Changing a minibinder against a DUF192 domain-containing protein

The target was a DUF192 domain-containing protein from a Chloroflexota bacterium.

Target sequence: MLGSCSDGDSTATGSSPGAGTGTPGATLSTSVVTFRSGAGQPVALNVEVADTAEKRARGLMLRTSLAEDDGMLFVFEGESKAGFYMKDTLIPLSIAFIDANGTIVDIQDMQPQTTDVHYSEKPYRYAVEANQGWYGKKGIVVGDKVEVPIDSQ

Starting binder sequence: MIKKVNVILPEYNVEEFSGVVHEYDIELDIDDDDTEEEIDYMVREYIVEKGLWKDFNPPTHIKSITQ

Here is the predicted structure of the unmutated complex.
């Protein structure tokens, strides 16, 4: 009886399954953010996660490129009004500020190697940096909803 | 002479930062003879004295100094 939970199709999936999906968790450096525009299909961004003060202070500092659908998710322990600084960031970025309800409250373009501090129009809980122009290309606007990954690890 | 100093601080003690920051406008009595090192010391001392940083020697960046 039993317990025979194995699939008989081992040959077709002879690939090593172990790390095929990655390892999600609170300590993971990478994850996926999903944006939901009004009438459009959900759009995914592959993100590094900055969920500590140290990671948030470093940001995408000194990166020479980001893949088209890569970015960084900034996670705060509570509501934030802090700004974003591009002094040692070498690539043009766009940032979406996201409130605790997962709503985009502000989107800004940020020029590399500038000392202007970028502030959200409203308090926010998350911020997502992507290549400059990415939000426009994907049709993502203020008011759109964002599924921010919540990991137990 | 009293000058306005715009100071940038990170949320973590790192010398180089390019992400989340806090910005402060402070006033300091800066003389023409003060060196960059002396001005930096005055800024860092002010930041600590005002409780804007918990440790000594905050990793400040001076954005501008104006009259």
């Amino acid at each position: 009886m039993l317990g025979s939970c194995s699939d008989g199709d081992s040959t077709a999936t002879g690939s090593s399954p172990g790390a095929g999906t990655g390892t999600p968790g609170a300590t993971l450096s990478t994850s996926v953010v999903t944006f939901r525009s009004g009438a459009g299909q959900p759009v995914a961004l592959n993100v590094e996660v900055a969920d500590t003060a140290e990671k948030r202070a470093r940001g995408l500092m000194l990166r020479t490129s980001l893949a088209e659908d890569d970015g960084m998710l900034f996670v705060f322990e509570g509501e934030s009004k802090a700004g974003f600084y591009m002094k040692d960031t070498l690539i043009p970025l766009s940032i979406a500020f996201i409130d605790a309800n997962g709503t985009i409250v502000d989107i800004q373009d940020m020029q590399p190697q500038t000392t202007d501090v970028h502030y959200s129009e409203k308090p926010y809980r998350y911020a997502v940096e992507a290549n400059q122009g990415w939000y426009g290309k994907k049709g993502i606007v203020v008011g759109d909803k964002v599924e921010v990954p919540i990991d137990s690890q | 002479m009293i000058k306005k100093v715009n100071v940038i601080l990170p949320e973590y003690n790192v010398e180089e930062f390019s992400g989340v920051v806090h910005e402060y406008d402070i006033e300091l009595d800066i003389d023409d003879d003060d060196t960059e090192e002396e001005i930096d010391y005055m800024v860092r001392e002010y930041i600590v004295e005002k409780g804007l940083w918990k440790d000594f020697n905050p990793p400040t960046h001076i954005k501008s100094i104006t009259q």

All structures and binding outcomes here were predicted by computer, not measured.

Step 1. Glu16→Asn with Gly19→Trp was predicted to weaken binding greatly relative to the incumbent, the best design so far and here the starting binder. Binder Glu16 had rested on target Met61, near the like-charged Asp88, while Gly19 made backbone hydrogen bonds with target Ala57 and Tyr85. The variant could not be placed reliably. Tryptophan plausibly crowded a spot where the backbones met closely, although the two changes could not be separated.

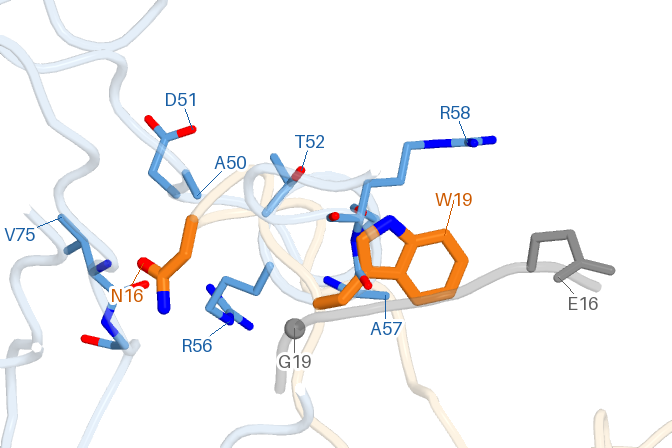
Gly19→Trp and Glu16→Asn laid onto the earlier pose near target Arg56, Ala57 and Arg58, with old side chains gray, new ones orange and target residues blue. Each close-up shows one of several predicted models, with close polar atoms joined by dashes; a bond that most other predictions lack is treated as absent in the text.

Step 2. With Val14→Phe and Val21→Phe, modelled binding trailed the incumbent's by a wide margin. Val14, in a binder loop, had only grazed target Ala57 and Arg58. Val21, in the second strand, had paired its backbone with target Gly83 and lain against Tyr85 and Val117. No dependable pose emerged, but a ring may have been too bulky for valine's snug place on that strand.

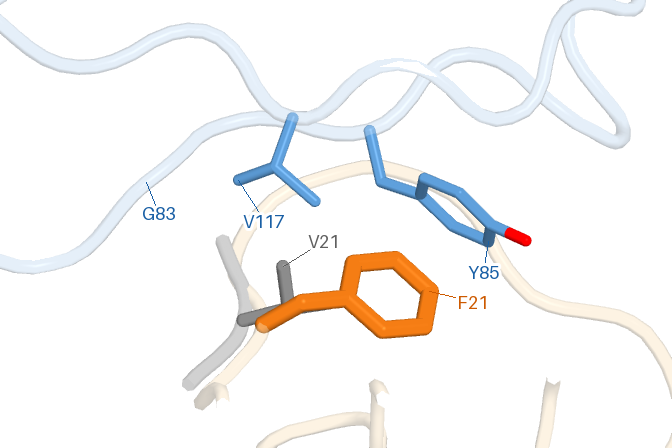
Val21→Phe beside target Gly83, Tyr85 and Val117.

Step 3. Versus the incumbent, Phe17→Gly with His61→Asp was expected to bind far worse. The binder's Phe17 had covered target Ala57 and Tyr85, whereas His61 only brushed Tyr85 and Lys87. The new complex was too uncertain to read. Glycine would remove a hydrophobic contact and loosen the loop, a likely cost, though the aspartate may have contributed.

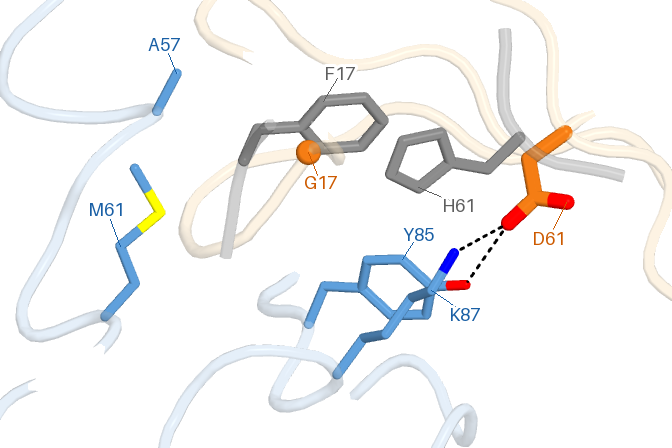
Phe17→Gly and His61→Asp near target Ala57, Tyr85 and Lys87.

Step 4. For Gly19→Lys with Glu23→Ala, the expectation was much weaker binding than the incumbent's, again without a trustworthy pose. Binder Glu23 had touched target Val117 and hydrogen-bonded to Tyr119, a bond that an alanine side chain cannot make. Lysine, like tryptophan before it, added bulk where glycine had let the target's backbone come close. Either could have mattered.

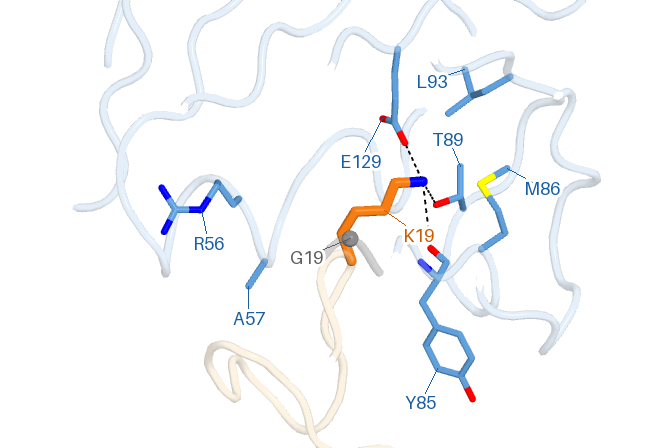
Gly19→Lys among target Arg56, Ala57, Tyr85 and Met86.

Step 5. As a result of Tyr12→Trp and Val21→Phe, predicted affinity fell steeply. Binder Tyr12 had lain on Ala53 and Glu54 in the target's helix, and the model found no convincing placement for the variant. Both designs containing Phe21 had now behaved this way, which cast suspicion on that ring without clearing the tryptophan.

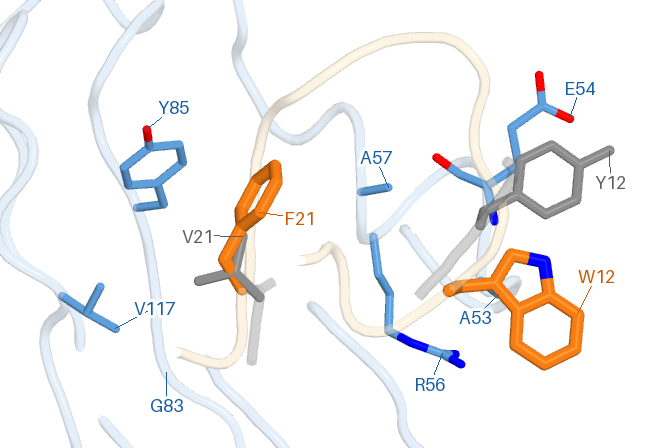
Tyr12→Trp and Val21→Phe laid onto the earlier pose near target Ala53, Glu54, Tyr85 and Val117.

Step 6. Engineered into the incumbent, Ile8→Met and Phe17→Val loosened modelled binding considerably. Met8 kept the binder's first strand against target Tyr85. Val17 also reached Tyr85 and gained a backbone hydrogen bond to target Asp88, but lost Ala57. Next door, binder Ser18 lost its bonds to the backbones of target Ala57 and Lys87. The phenyl ring may therefore have helped hold this loop in position.

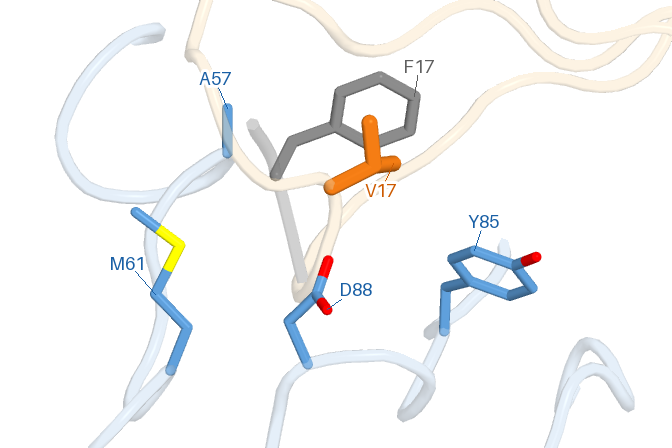
Phe17→Val near target Ala57, Tyr85 and Asp88.

Step 7. Ile8→Leu with Tyr12→Phe was predicted to weaken binding. Leu8 retained target Tyr85 and added Val117, while Phe12 sat on target Ala53 and Glu54 as tyrosine had. The contacts did not explain the decline, though the missing tyrosine hydroxyl was one candidate.

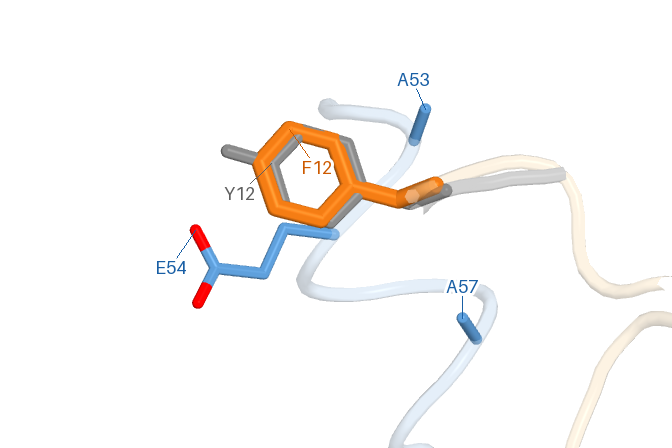
Tyr12→Phe beside target Ala53, Glu54 and Ala57.

Step 8. Computed binding by the Ser18→Met, Glu23→Gln variant fell far short of the incumbent's, and its pose was unresolved. Binder Ser18 had been a hub, nestling against target Met61 and Asp88 and hydrogen-bonding to the backbones of Ala57, Tyr85, Lys87, Asp88 and Thr89. Methionine is longer and has no hydroxyl, so it probably disrupted this network. Glutamine could in principle still bond to target Tyr119, but was not tested alone.

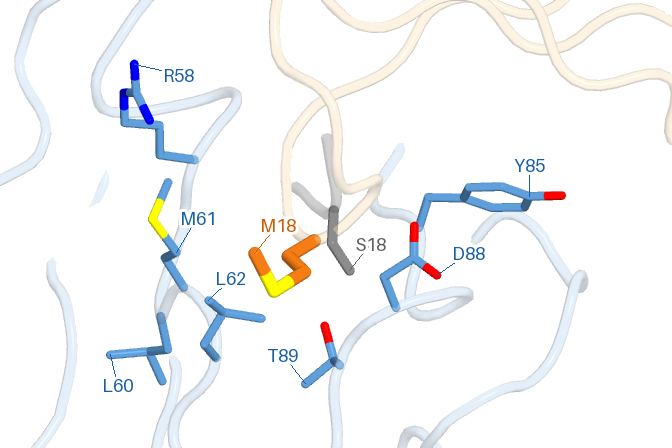
Ser18→Met near target Met61, Tyr85, Asp88 and Thr89.

Step 9. Against the incumbent, Ser18→Pro with Val20→Ile was expected to bind much more weakly. Binder Val20 had bonded to the backbone of target Arg56 and tucked its side chain among Arg56, Phe74, Phe76 and Phe84. With no reliable pose, the cause remained an inference. Proline lacks both serine's hydroxyl and its backbone NH, and isoleucine might have disturbed the aromatic pocket.

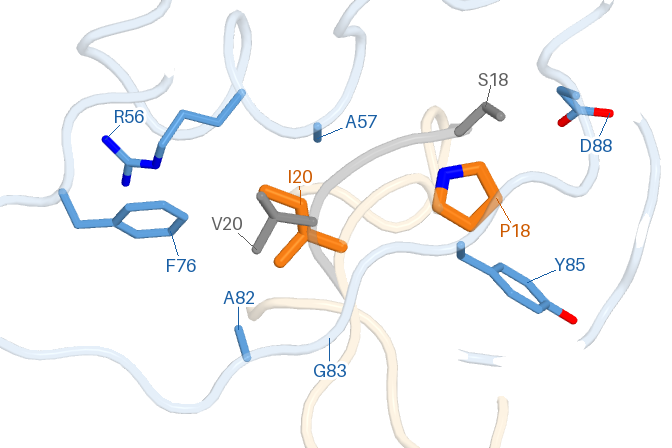
Ser18→Pro and Val20→Ile near target Arg56, Ala57, Phe76 and Asp88.

Step 10. For Glu16→Gln with Phe17→Met, predicted binding was far below the incumbent's. Gln16 removed the like-charge pairing with target Asp88 and touched Met61, Leu62 and Asp88. Met17 kept target Tyr85 and made backbone bonds with Lys87 and Asp88, but let go of Ala57. Binder Ser18 lost its bonds to target Ala57, Tyr85 and Lys87. As in step 6, new loop contacts apparently could not replace the original arrangement.

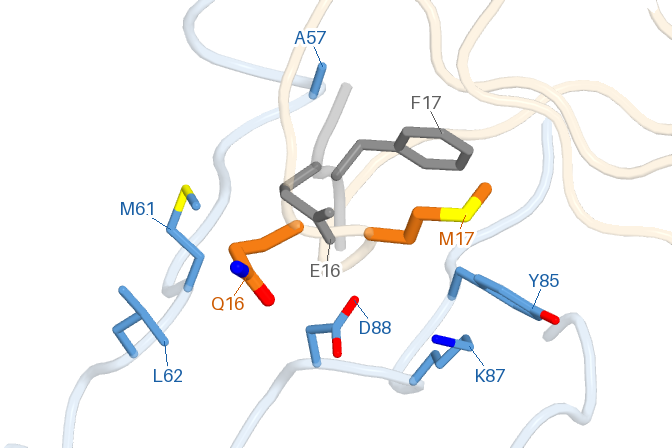
Glu16→Gln and Phe17→Met near target Met61, Tyr85, Lys87 and Asp88.

Step 11. Following Glu16→Phe and Val20→Trp, computed affinity decreased. Phe16 scarcely reached target Met61. Trp20 stayed in the pocket, trading target Phe74 for Ala82 and hydrogen-bonding to Ser80 and Tyr124. However, binder Gly19 lost its bond to target Ala57, and His22 slipped off target Ala82. The pocket could evidently hold a large ring in the model, perhaps at the expense of the neighbors' fit.

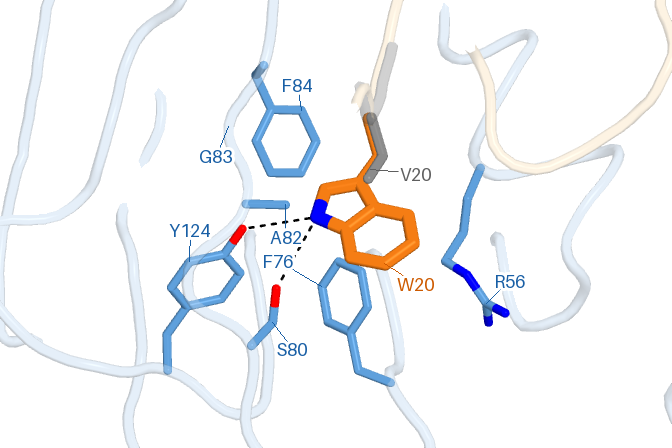
Val20→Trp among target Phe76, Ser80, Phe84 and Tyr124.

Step 12. Introducing Phe17→Leu and Ser18→Phe sharply loosened predicted binding, leaving no credible pose. Leucine offered a smaller, nonaromatic surface to target Ala57 and Tyr85, while phenylalanine put a large nonpolar ring where serine had bonded to the target's loop. This fitted the earlier results at both binder positions without distinguishing between them.

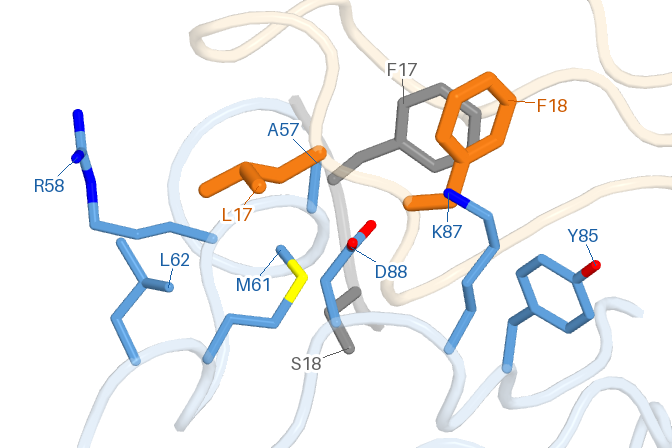
Phe17→Leu and Ser18→Phe near target Ala57, Met61, Tyr85 and Asp88.

Step 13. Val14→Trp with His22→Tyr was predicted to weaken binding severely. Trp14 spread over target Glu54, Ala57 and Arg58 and bonded to the Glu54 backbone, while Tyr22 kept histidine's contact with target Ala82. Binder Phe17, however, lost target Ala57. The tryptophan may have competed with it for that small patch of helix, though the tyrosine's share was unknown.

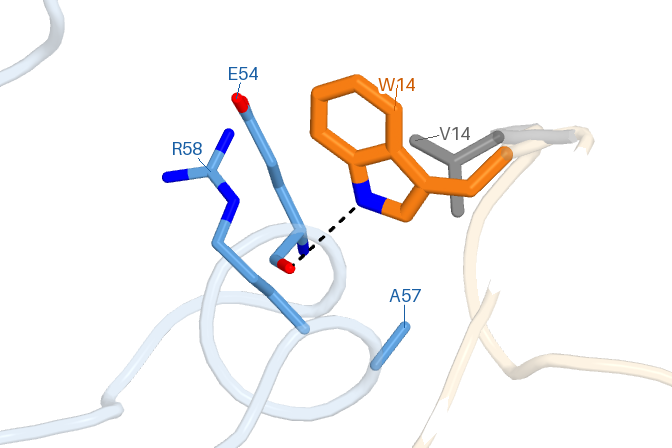
Val14→Trp against target Glu54, Ala57 and Arg58.

Step 14. Modelled binding by the Ile8→Val, Lys63→Arg variant surpassed the incumbent's. Val8 still touched target Tyr85, and binder His61 now settled against that ring too. On the binder's third strand, Lys63 had merely leaned on target Thr115, whereas Arg63 hydrogen-bonded to its backbone and reached Val117, which binder Glu23 released. A smaller residue at 8 and arginine's broad bonding group may both have improved the fit. The pair was carried forward as the new incumbent.

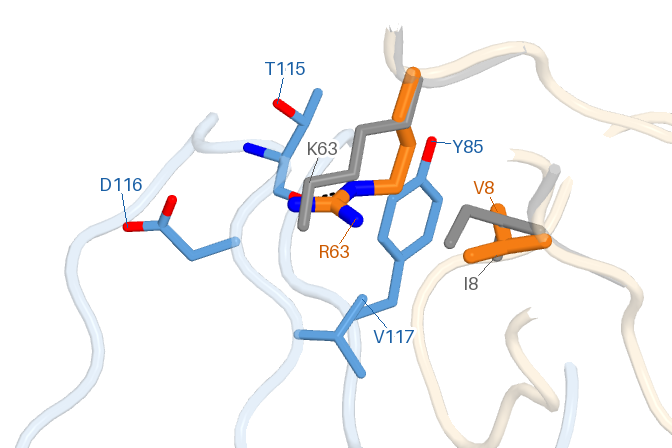
Lys63→Arg and Ile8→Val near target Tyr85, Thr115 and Val117, with the old binder laid onto the new pose.

Step 15. Versus this incumbent, Val21→Leu with Lys54→Arg was computed to bind far worse. Binder position 54 made no lasting target contact in either form. Leu21 kept the bond to target Gly83 and the contacts with Tyr85 and Val117, but binder His61 lost its packing and hydrogen bond with Tyr85. Leucine was the likelier cause, since valine's compact, branched shape suits a strand and may have left room around Tyr85.

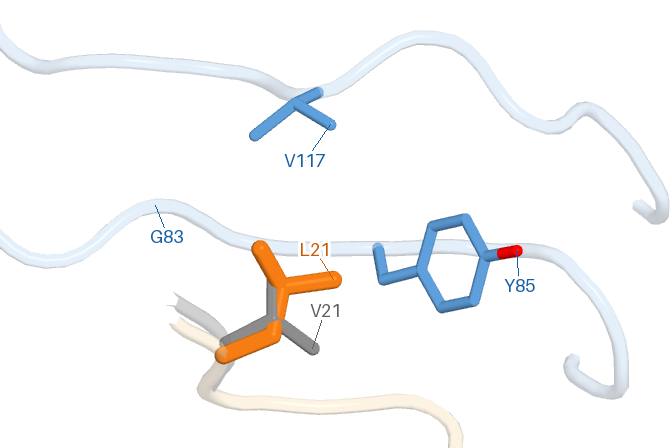
Val21→Leu beside target Gly83, Tyr85 and Val117.

Step 16. For Val14→Ile with Glu23→Asp, the expectation was stronger binding than the incumbent's. Ile14 turned a glancing touch on target Ala57 and Arg58 into proper packing, without displacing binder Phe17. Asp23 kept the hydrogen bond to target Tyr119, added another through its backbone and contacted Val117, perhaps because the shorter side chain let the strand lie closer. The gain came although binder Glu11 lost its salt bridge to target Arg56, and binder Arg63 its new Thr115 bond and Val117 contact. Both changes entered the incumbent.

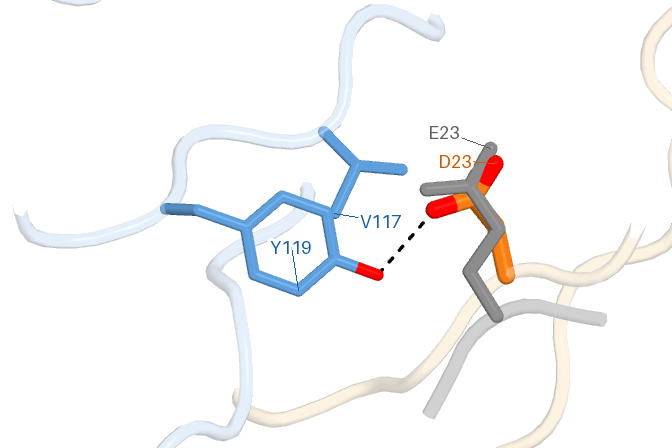
Glu23→Asp beside target Val117 and Tyr119.

Step 17. With Val20→Thr and Asp23→Pro, predicted affinity dropped heavily. Thr20 put a hydroxyl into the largely nonpolar pocket and exchanged target Phe74 for Ala82. Pro23 still touched target Val117 and Tyr119 but made neither hydrogen bond. Both losses were plausible causes, and the return of the Glu11 and Arg63 interactions lost in step 16 did not compensate.

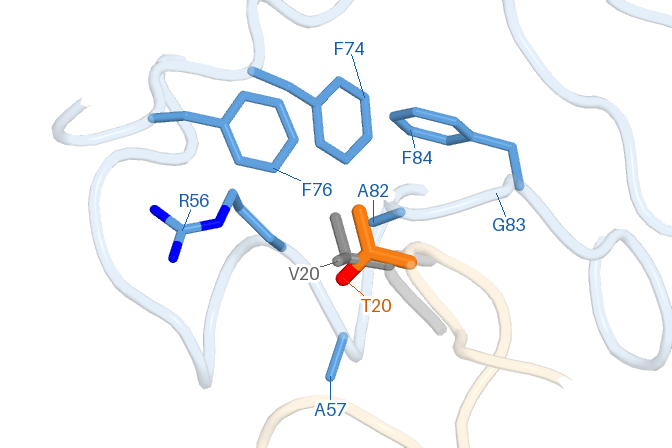
Val20→Thr near target Phe74, Phe76 and Phe84, with the old binder laid onto the new pose.

Step 18. Built into the incumbent, Tyr12→Phe and Asp23→Ser loosened computed binding. Binder Tyr12 had by now acquired a hydrogen bond to target Glu54, which phenylalanine lost while keeping the packing. Ser23 retained only the backbone bond to target Tyr119. Together with step 7, this suggested that the tyrosine hydroxyl was useful, although neither step isolated it.

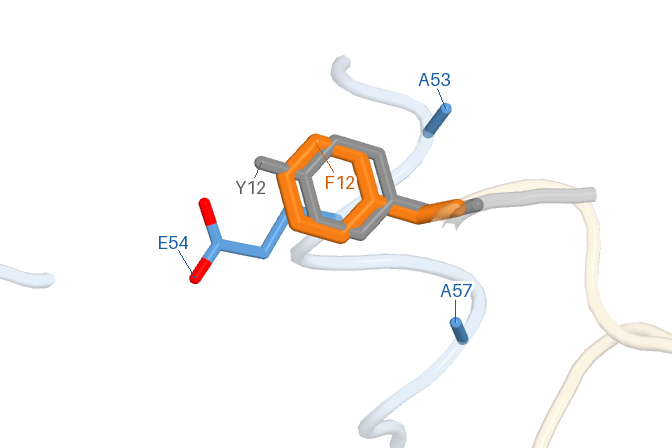
Tyr12→Phe next to target Ala53, Glu54 and Ala57.

Step 19. Val20→Ile with Arg63→Gln was predicted to weaken binding greatly. Gln63 rested on target Thr115 just as arginine had, though without the positive charge. Ile20 kept the backbone bond to target Arg56 but, like tryptophan and threonine, swapped Phe74 for Ala82, and binder Ile14 came off target Ala57. These shifts hinted at poorer seating in the pocket, but did not fully explain so large a loss.

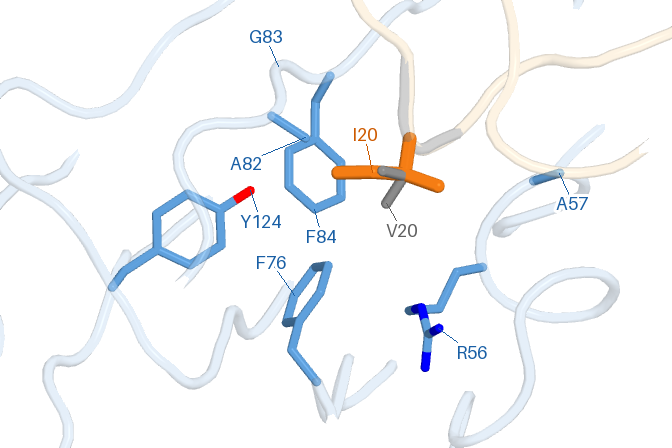
Val20→Ile among target Arg56, Phe76, Ala82 and Phe84.

The best design overall came from step 16. It carried Ile8→Val, Val14→Ile, Glu23→Asp and Lys63→Arg, and was predicted to bind better than the starting design, with a confidently modelled interface.

Final binder sequence: MIKKVNVVLPEYNIEEFSGVVHDYDIELDIDDDDTEEEIDYMVREYIVEKGLWKDFNPPTHIRSITQ

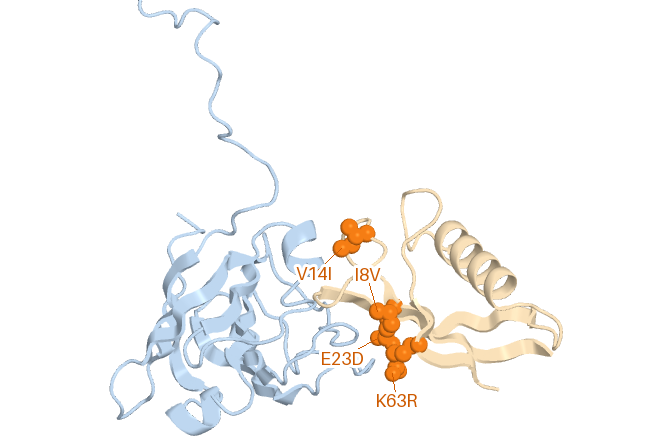
The final complex, with the target pale blue, the binder pale orange and side chains that differ from the start as orange spheres.

The predictions favored preserving binder residues 17 to 21, which carried the interface. That meant Phe17 over target Ala57 and Tyr85, a small hydroxyl-bearing Ser18 against the target loop around Asp88, and Gly19 where the backbones met. It also meant compact, hydrophobic valines at 20, in the pocket of target Phe74, Phe76 and Phe84, and at 21, beside target Tyr85 and Val117.

Around that core, the predictions favored modest adjustments: Val8 on target Tyr85, Ile14 on Ala57 and Arg58, Asp23 bonding to Tyr119, and Arg63 by Thr115, with Tyr12 retained for target Glu54. Because changes came in pairs, these preferences remained inferences. The models disfavored replacing Phe17, adding bulk at binder positions 18 to 21, placing aromatic rings at 14, and putting proline at 18 or 23. Extra contacts were no guide to better predicted binding when they disturbed the central loop's hydrogen bonds.